# Single swaps in a nanobody against a DUF4431 protein

The target is a DUF4431 domain-containing protein from Rhodanobacteraceae.

Target sequence: MKTLALTASFVWLMSVPLTASAGTMKGEPKVISTDVCSVLKTPETFVNQVIRLRGLVYLGEDHMNISDKACPGQGIELVIKSDPVFKQKDVHHFYVQMNHQGRKGIATITGLFQSDPSPLTPYVLNIQHVKDVAPRK

Starting nanobody (VHH): EVQLVESGGGVVQPGRSLRLSCAASGFSIMLFRMHWVRQAPGKGLEWIGNISFIGTTYYNPSLKSLVTISRDDSTNTLYLQMNSLRAEDTAIYYCARSAQGSKAIAYWGKGTLVTVSS

A model of the two together, with the target as the first chain:
């Protein structure tokens, strides 16, 4: 016997990328709303996609990452590959604030998820936009 | 195009101080670990120190009391302050940038010559 109501709830979680795609006009970049843990579980499926996710951003001495307590032990490396993107007010203010204000904060990041032959992680999120910043002390 | 241009070198008497500058273009220095390295005549490269994304500085222990690394993010400029200069500090001084997310040096400046001579 099929219980369509229960499956609909779990399907809605799985269909978030589909609804995000449905809102995109032809020729516009598609932005997939997801979360850190989902990306870390199947990173290959997000490569070359513009994604949006929210999490704890940490600015380290050589890197920046975004993480989620729900999947501890890993984060997604954040990079800013484009100097014009770094000079955007949202990105610049966020980075300067993190640099001067305790090196941890919560933010919503939109960027291009890429396979990049970097040292410890094969993937990076190349930042395009930052919003809803909540710095921590 | 990533460019690093050192300046402030020249002839200086022993015991004096000197500040070297490194003008960076094509990238923002606060997004990378930045280094100073020197090479004395006939010698190998000697790492002087670096400054991290967050402004933490690290130095070669043998030089720590003589040098200070700083940066000015608004002018995109890295500095090396050297004090109590000695003849053995005669070298070409290089500014260098790490690769993204790494301590490994990926880009080098052209260098500036410092000669410490009476």
């Amino acid at each position: 016997m099929k219980t369509l109501a229960l499956t609909a709830s779990f399907v809605w979680l799985m269909s978030v990328p589909l609804t995000a795609s449905a809102g995109t006009m032809k020729g516009e970049p598609k932005v997939i709303s997801t979360d850190v843990c989902s990306v870390l579980k199947t990173p290959e499926t997000f490569v070359n996609q513009v994604i949006r996710l929210r999490g704890l951003v940490y600015l380290g001495e050589d890197h920046m990452n975004i993480s989620d307590k729900a999947c501890p032990g890993q984060g997604i490396e954040l990079v800013i590959k484009s100097d014009p993107v770094f000079k955007q007010k949202d990105v610049h203010h966020f980075y300067v604030q993190m640099n001067h204000q305790g090196r941890k904060g919560i933010a919503t990041i939109t960027g291009l998820f890429q396979s990049d032959p970097s040292p410890l992680t094969p993937y990076v999120l190349n930042i395009q936009h930052v919003k809803d910043v909540a710095p921590r002390k | 195009e990533v460019q690093l241009v050192e300046s402030g070198g020249g002839v200086v008497q022993p015991g004096r101080s000197l500040r070297l500058s490194c003008a960076a273009s094509g990238f923002s220095i606060m997004l990378f670990r930045m280094h100073w390295v020197r090479q004395a005549p006939g010698k190998g490269l000697e790492w002087i120190g670096n400054i991290s994304f967050i402004g933490t500085t690290y130095y070669n222990p043998s030089l720590k009391s003589l040098v200070t690394i700083s940066r000015d993010d608004s002018t995109n400029t890295l500095y090396l302050q050297m004090n109590s200069l000695r003849a053995e500090d005669t070298a070409i001084y290089y500014c260098a940038r790490s690769a993204q997310g790494s301590k490994a040096i990926a880009y080098w400046g052209k260098g500036t010559l410092v000669t410490v001579s009476s």

Numbering runs sequentially along each chain, not by an antibody scheme. The target site combines an acidic loop, carrying E61 and D62, with a hydrophobic patch formed by I80 and the helical residues F86 and Y95. All structures and binding outcomes here are computed, not measured.

Each trial makes one swap in the template, meaning the best binder so far, which is initially the starting nanobody.

## Trial 1: L31Y

L31Y replaces a CDR1 leucine that rests against target I80, F86 and Y95. In this model, the swap appears to leave the binder far worse at binding the target.

The variant cannot be placed reliably, so its contacts are unknown. Tyrosine may be too bulky for the space that leucine fills. L31 stays.

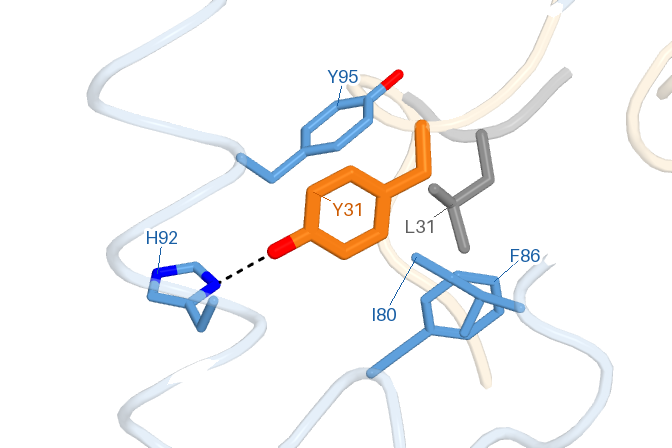
L31Y near target I80, F86, H92 and Y95, with the old side chain gray, the new one orange and target residues blue. In every panel, a dashed line is a polar contact in that particular model; the text counts only contacts that most of the models share.

## Trial 2: R33T

R33T replaces the CDR1 arginine that forms salt bridges with target E61 and D62. Judged against the template, the variant's predicted hold on the target is looser.

No dependable binding geometry emerges. Threonine is short and neutral, so the likely cost is the charge pairing with the acidic loop. The template is unchanged.

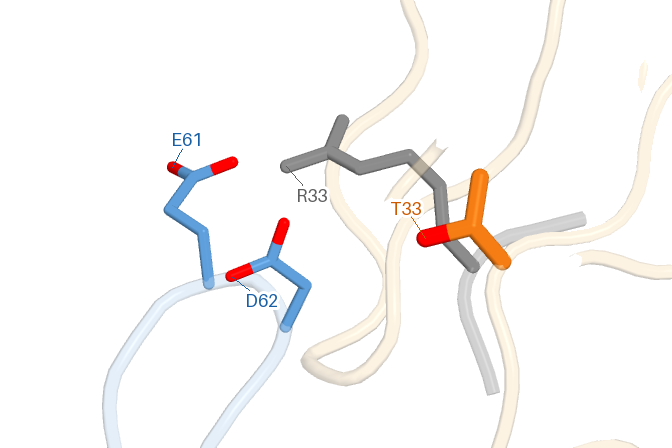
R33T beside target E61 and D62.

## Trial 3: R33H

R33H puts histidine in place of the same arginine, the partner of target E61 and D62. Against the template, the variant loses heavily on predicted affinity.

Its placement is also uncertain. Histidine is shorter than arginine and mostly uncharged at neutral pH, which again suggests a need for reach and positive charge. R33 is kept.

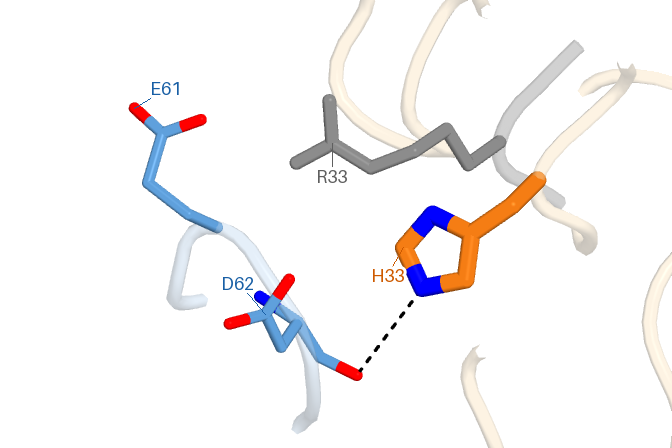
R33H beside target E61 and D62.

## Trial 4: S52Y

S52Y enlarges a CDR2 serine that lies against target E61. The swap appears, in the model, to make the binder much worse at binding.

There is no trustworthy complex to inspect. A plausible reason is that the ring crowds the close approach of CDR2 to the acidic loop. S52 stays.

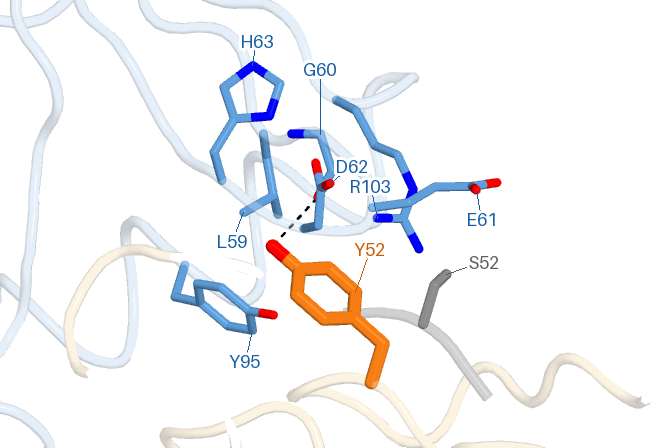
S52Y with target L59 through H63, Y95 and R103.

## Trial 5: I54N

I54N puts a polar side chain where a CDR2 isoleucine touches target L59, E61 and R103. The variant's computed hold is neither firmer nor looser than the template's.

N54 keeps those neighbors, hydrogen bonds to the backbone of target L59 and G60, and bonds through its own backbone to target R103. Binder F53 gains contact with target M64 and Y95, while binder Q100 leaves target V79. The new bonds may only repay the cost of taking an amide out of water. The template keeps I54.

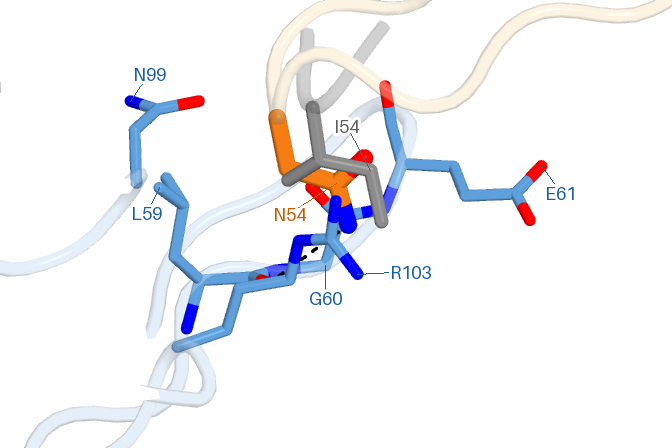
I54N among target L59, G60, E61, N99 and R103.

## Trial 6: S52L

S52L exchanges the serine next to target E61 for leucine. Against the template, the variant loses by a wide margin on predicted affinity.

The model finds no convincing placement. With both an aromatic and an aliphatic replacement faring badly, limited room at this position is the simplest inference. The swap is dropped.

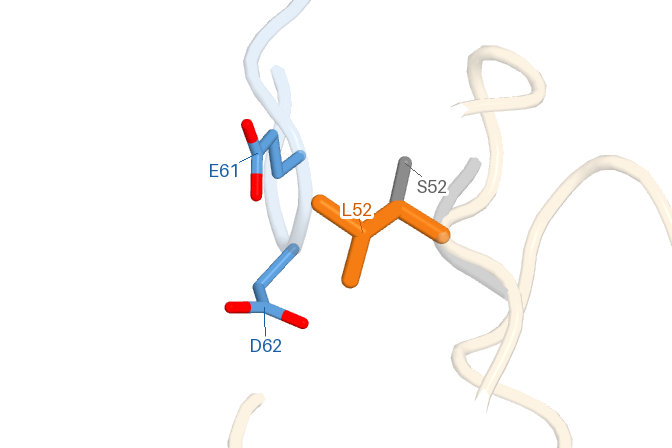
S52L laid onto the earlier design's pose, beside target E61 and D62.

## Trial 7: K103S

K103S shortens a CDR3 lysine that only grazes target D62. In this model, it appears to leave the binder no better or worse at binding.

Serine is just as marginal a neighbor, and binder F53 picks up packing and a backbone hydrogen bond with target Y95. The lysine seems to contribute little in this template, which carries on unchanged.

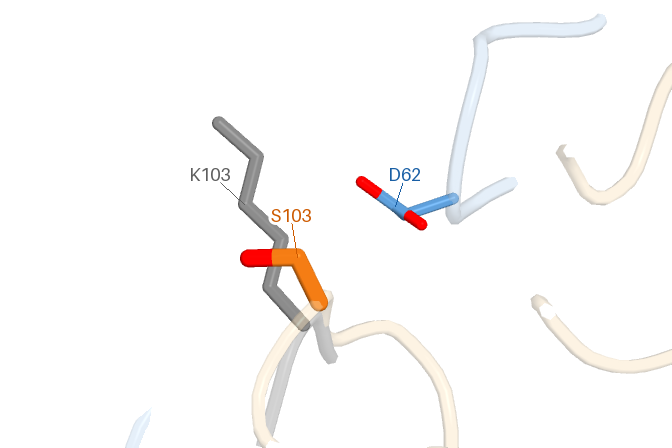
K103S near target D62.

## Trial 8: L31D

L31D introduces an acid where leucine meets target I80, F86 and Y95. Judged against the template, the variant's expected hold is far looser.

Its contacts cannot be assigned with confidence. Aspartate probably gives up hydrophobic packing and pays a penalty for bringing charge into a nonpolar patch. L31 remains.

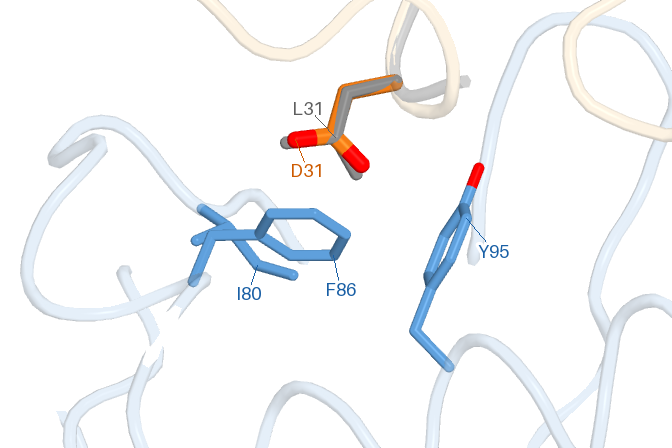
L31D laid onto the earlier design's pose, near target I80, F86 and Y95.

## Trial 9: F53I

F53I replaces a CDR2 phenylalanine that lies along target E61, D62 and H63 and shares a backbone-to-backbone hydrogen bond with E61. Against the template, the variant wins by a wide margin on predicted affinity.

I53 keeps that bond, sits against target L59 through D62 and adds a hydrogen bond from its backbone to target N99. Binder I54 now touches target G60, binder T56 reaches target E61, and the backbone of binder S28 bonds to target D83. The smaller, branched side chain probably lets CDR1 and CDR2 settle closer. F53I enters the template.

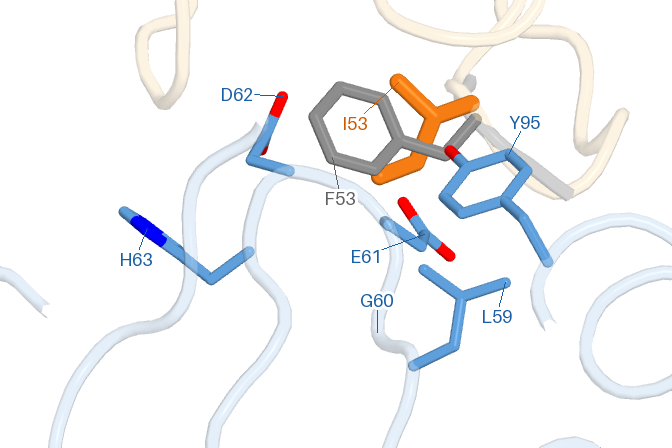
F53I with target L59 through H63 and Y95.

## Trial 10: Q100F

Q100F replaces a CDR3 glutamine that, in the new template, touches target V79 and hydrogen bonds to the backbone of target I80. The modelled binder comes out far worse at binding.

F100 merely brushes target L78, and binder I53 loses contact with target G60. The ring cannot make the amide's hydrogen bond and apparently finds no packing to compensate. Q100 stays.

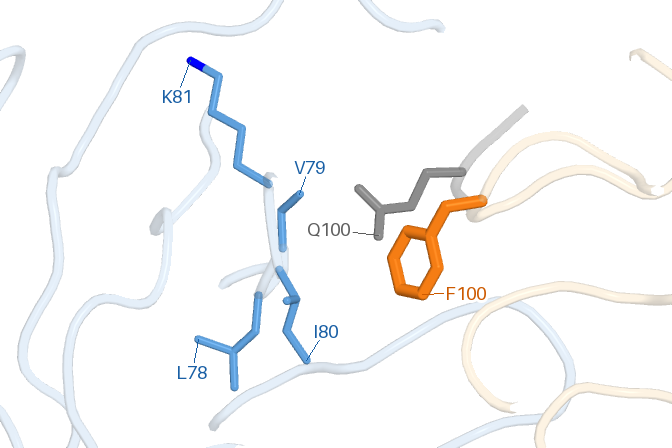
Q100F near target L78, V79, I80 and K81.

## Trial 11: G101R

G101R adds a long, charged side chain at a CDR3 glycine that has only glancing contact with target D62, E77 and L120. Judged against the template, the variant's predicted hold is firmer.

On the target, the arginine forms salt bridges with E77 and D116, packs against V79 and V124, and hydrogen bonds to S118 and the backbone of D116 and T121. Binder K103 also settles against target D62. The gain likely comes from reaching a second acidic patch that glycine leaves unused. G101R joins F53I in the template.

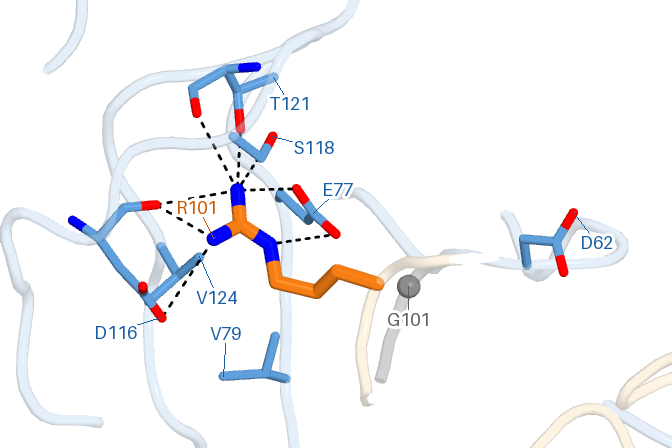
G101R among target D62, E77, V79, D116, S118, T121 and V124.

## Trial 12: L31W

L31W puts tryptophan in place of the leucine, which now rests on target F86 and Y95. Against the template, the variant loses badly on computed affinity.

W31 touches a broader surface, spanning target M64, I80, F86, V91 and Y95, and binder M30, F32 and I53 gain contacts too. However, binder S28 loses its hydrogen bonds to target D83, and binder M30 leaves target F86. The large ring may lever CDR1 out of position, at a cost that the extra contact does not cover. L31 is retained.

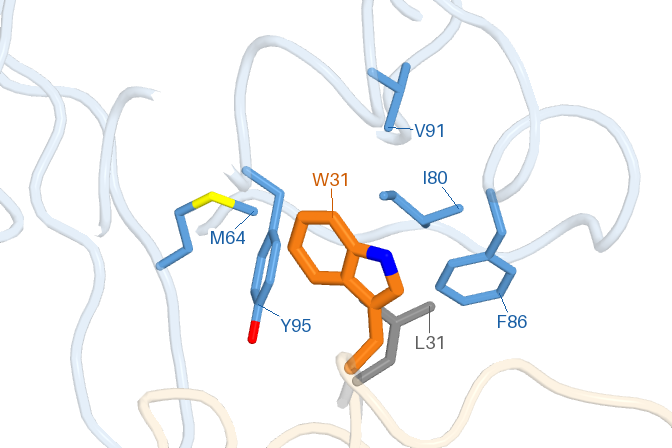
L31W among target M64, I80, F86, V91 and Y95.

## Trial 13: T56Y

T56Y enlarges a CDR2 threonine that touches target E61. In this model, binding appears neither better nor worse.

Y56 leans on the same glutamate and finds no new partner. The position seems to have room for a ring but little to offer it. The template keeps T56.

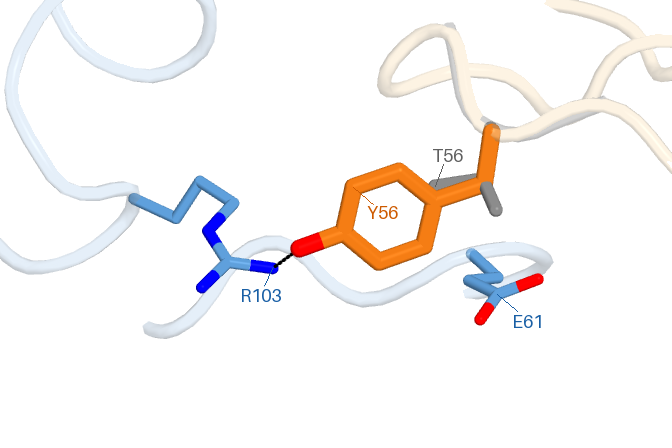
T56Y near target E61 and R103.

## Trial 14: S102K

S102K adds positive charge at a CDR3 serine that just skims target D62. The variant's predicted hold is about as firm as the template's.

K102 makes no lasting contact with the target. Charge near an acidic surface probably helps little unless it is positioned to meet a partner. S102 stays.

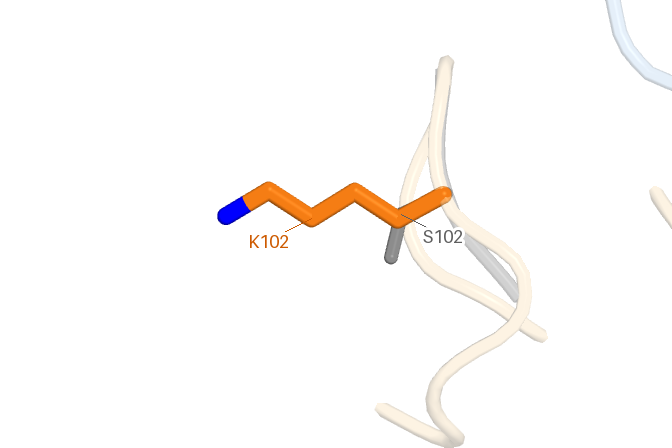
S102K, with no target residue close enough to be drawn.

## Trial 15: F27R

F27R replaces a CDR1 phenylalanine in faint contact with target D83. Against the template, the variant ties on predicted affinity.

R27 forms a salt bridge with target D83 and hydrogen bonds to the backbone of target I80 and K81. These favorable-looking contacts do not explain the tie, though desolvating and ordering a flexible arginine could offset them. F27 is kept.

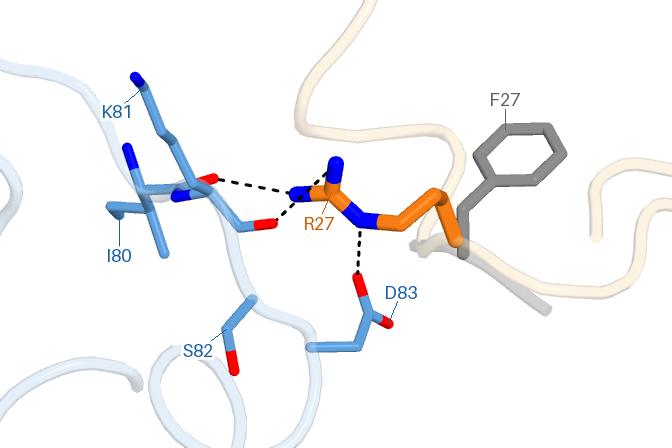
F27R near target I80, K81, S82 and D83.

## Trial 16: L31D

L31D is now made in the F53I+G101R template, where the leucine contacts target F86 and Y95. In this model, the swap appears to leave the binder far worse at binding.

As in trial 8, no reliable complex results. The gains in CDR2 and CDR3 apparently cannot make up for an acid facing the aromatic patch. The template stands.

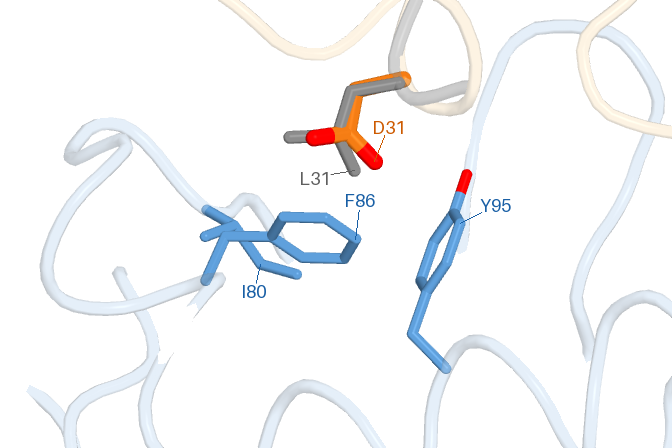
L31D laid onto the earlier design's pose, with target I80, F86 and Y95.

## The final design

The best design is F53I+G101R. It is predicted to bind far better than the starting nanobody, and its interface is modelled with moderate confidence.

Final sequence: EVQLVESGGGVVQPGRSLRLSCAASGFSIMLFRMHWVRQAPGKGLEWIGNISIIGTTYYNPSLKSLVTISRDDSTNTLYLQMNSLRAEDTAIYYCARSAQRSKAIAYWGKGTLVTVSS

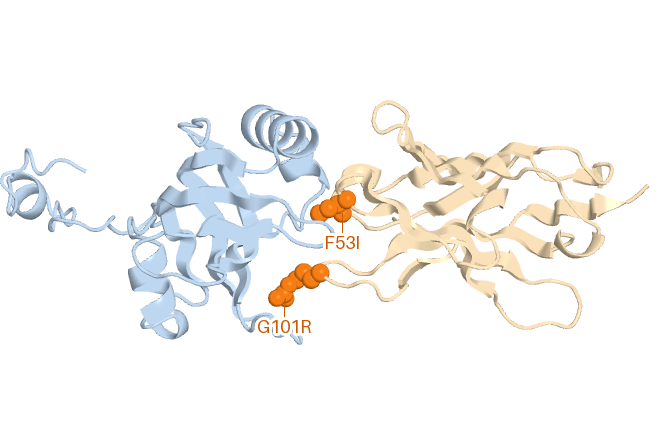
The whole final complex, with the target pale blue, the binder pale orange and the side chains changed by F53I+G101R as orange spheres.

## What this target wants from a binder

The predictions favor a long, positive side chain at each of two acidic patches: binder R33 for target E61 and D62, and binder R101 for target E77 and D116. Extra positive charge at binder position 27 or 102 brings no clear gain.

Along the target's acidic loop, they favor a compact CDR2, with a small serine at 52 and isoleucine over phenylalanine at 53. Binder positions 54 and 56 look more forgiving, accepting asparagine and tyrosine respectively.

Against target F86 and Y95, they favor a medium-sized hydrophobic residue, with leucine at binder position 31 beating every replacement tried. At binder position 100, they prefer glutamine, which can hydrogen bond to the target backbone.

The changes to avoid in the binder, on these predictions, are large rings or an acid at 31, shorter neutral residues at 33, bulk at 52 and phenylalanine at 100.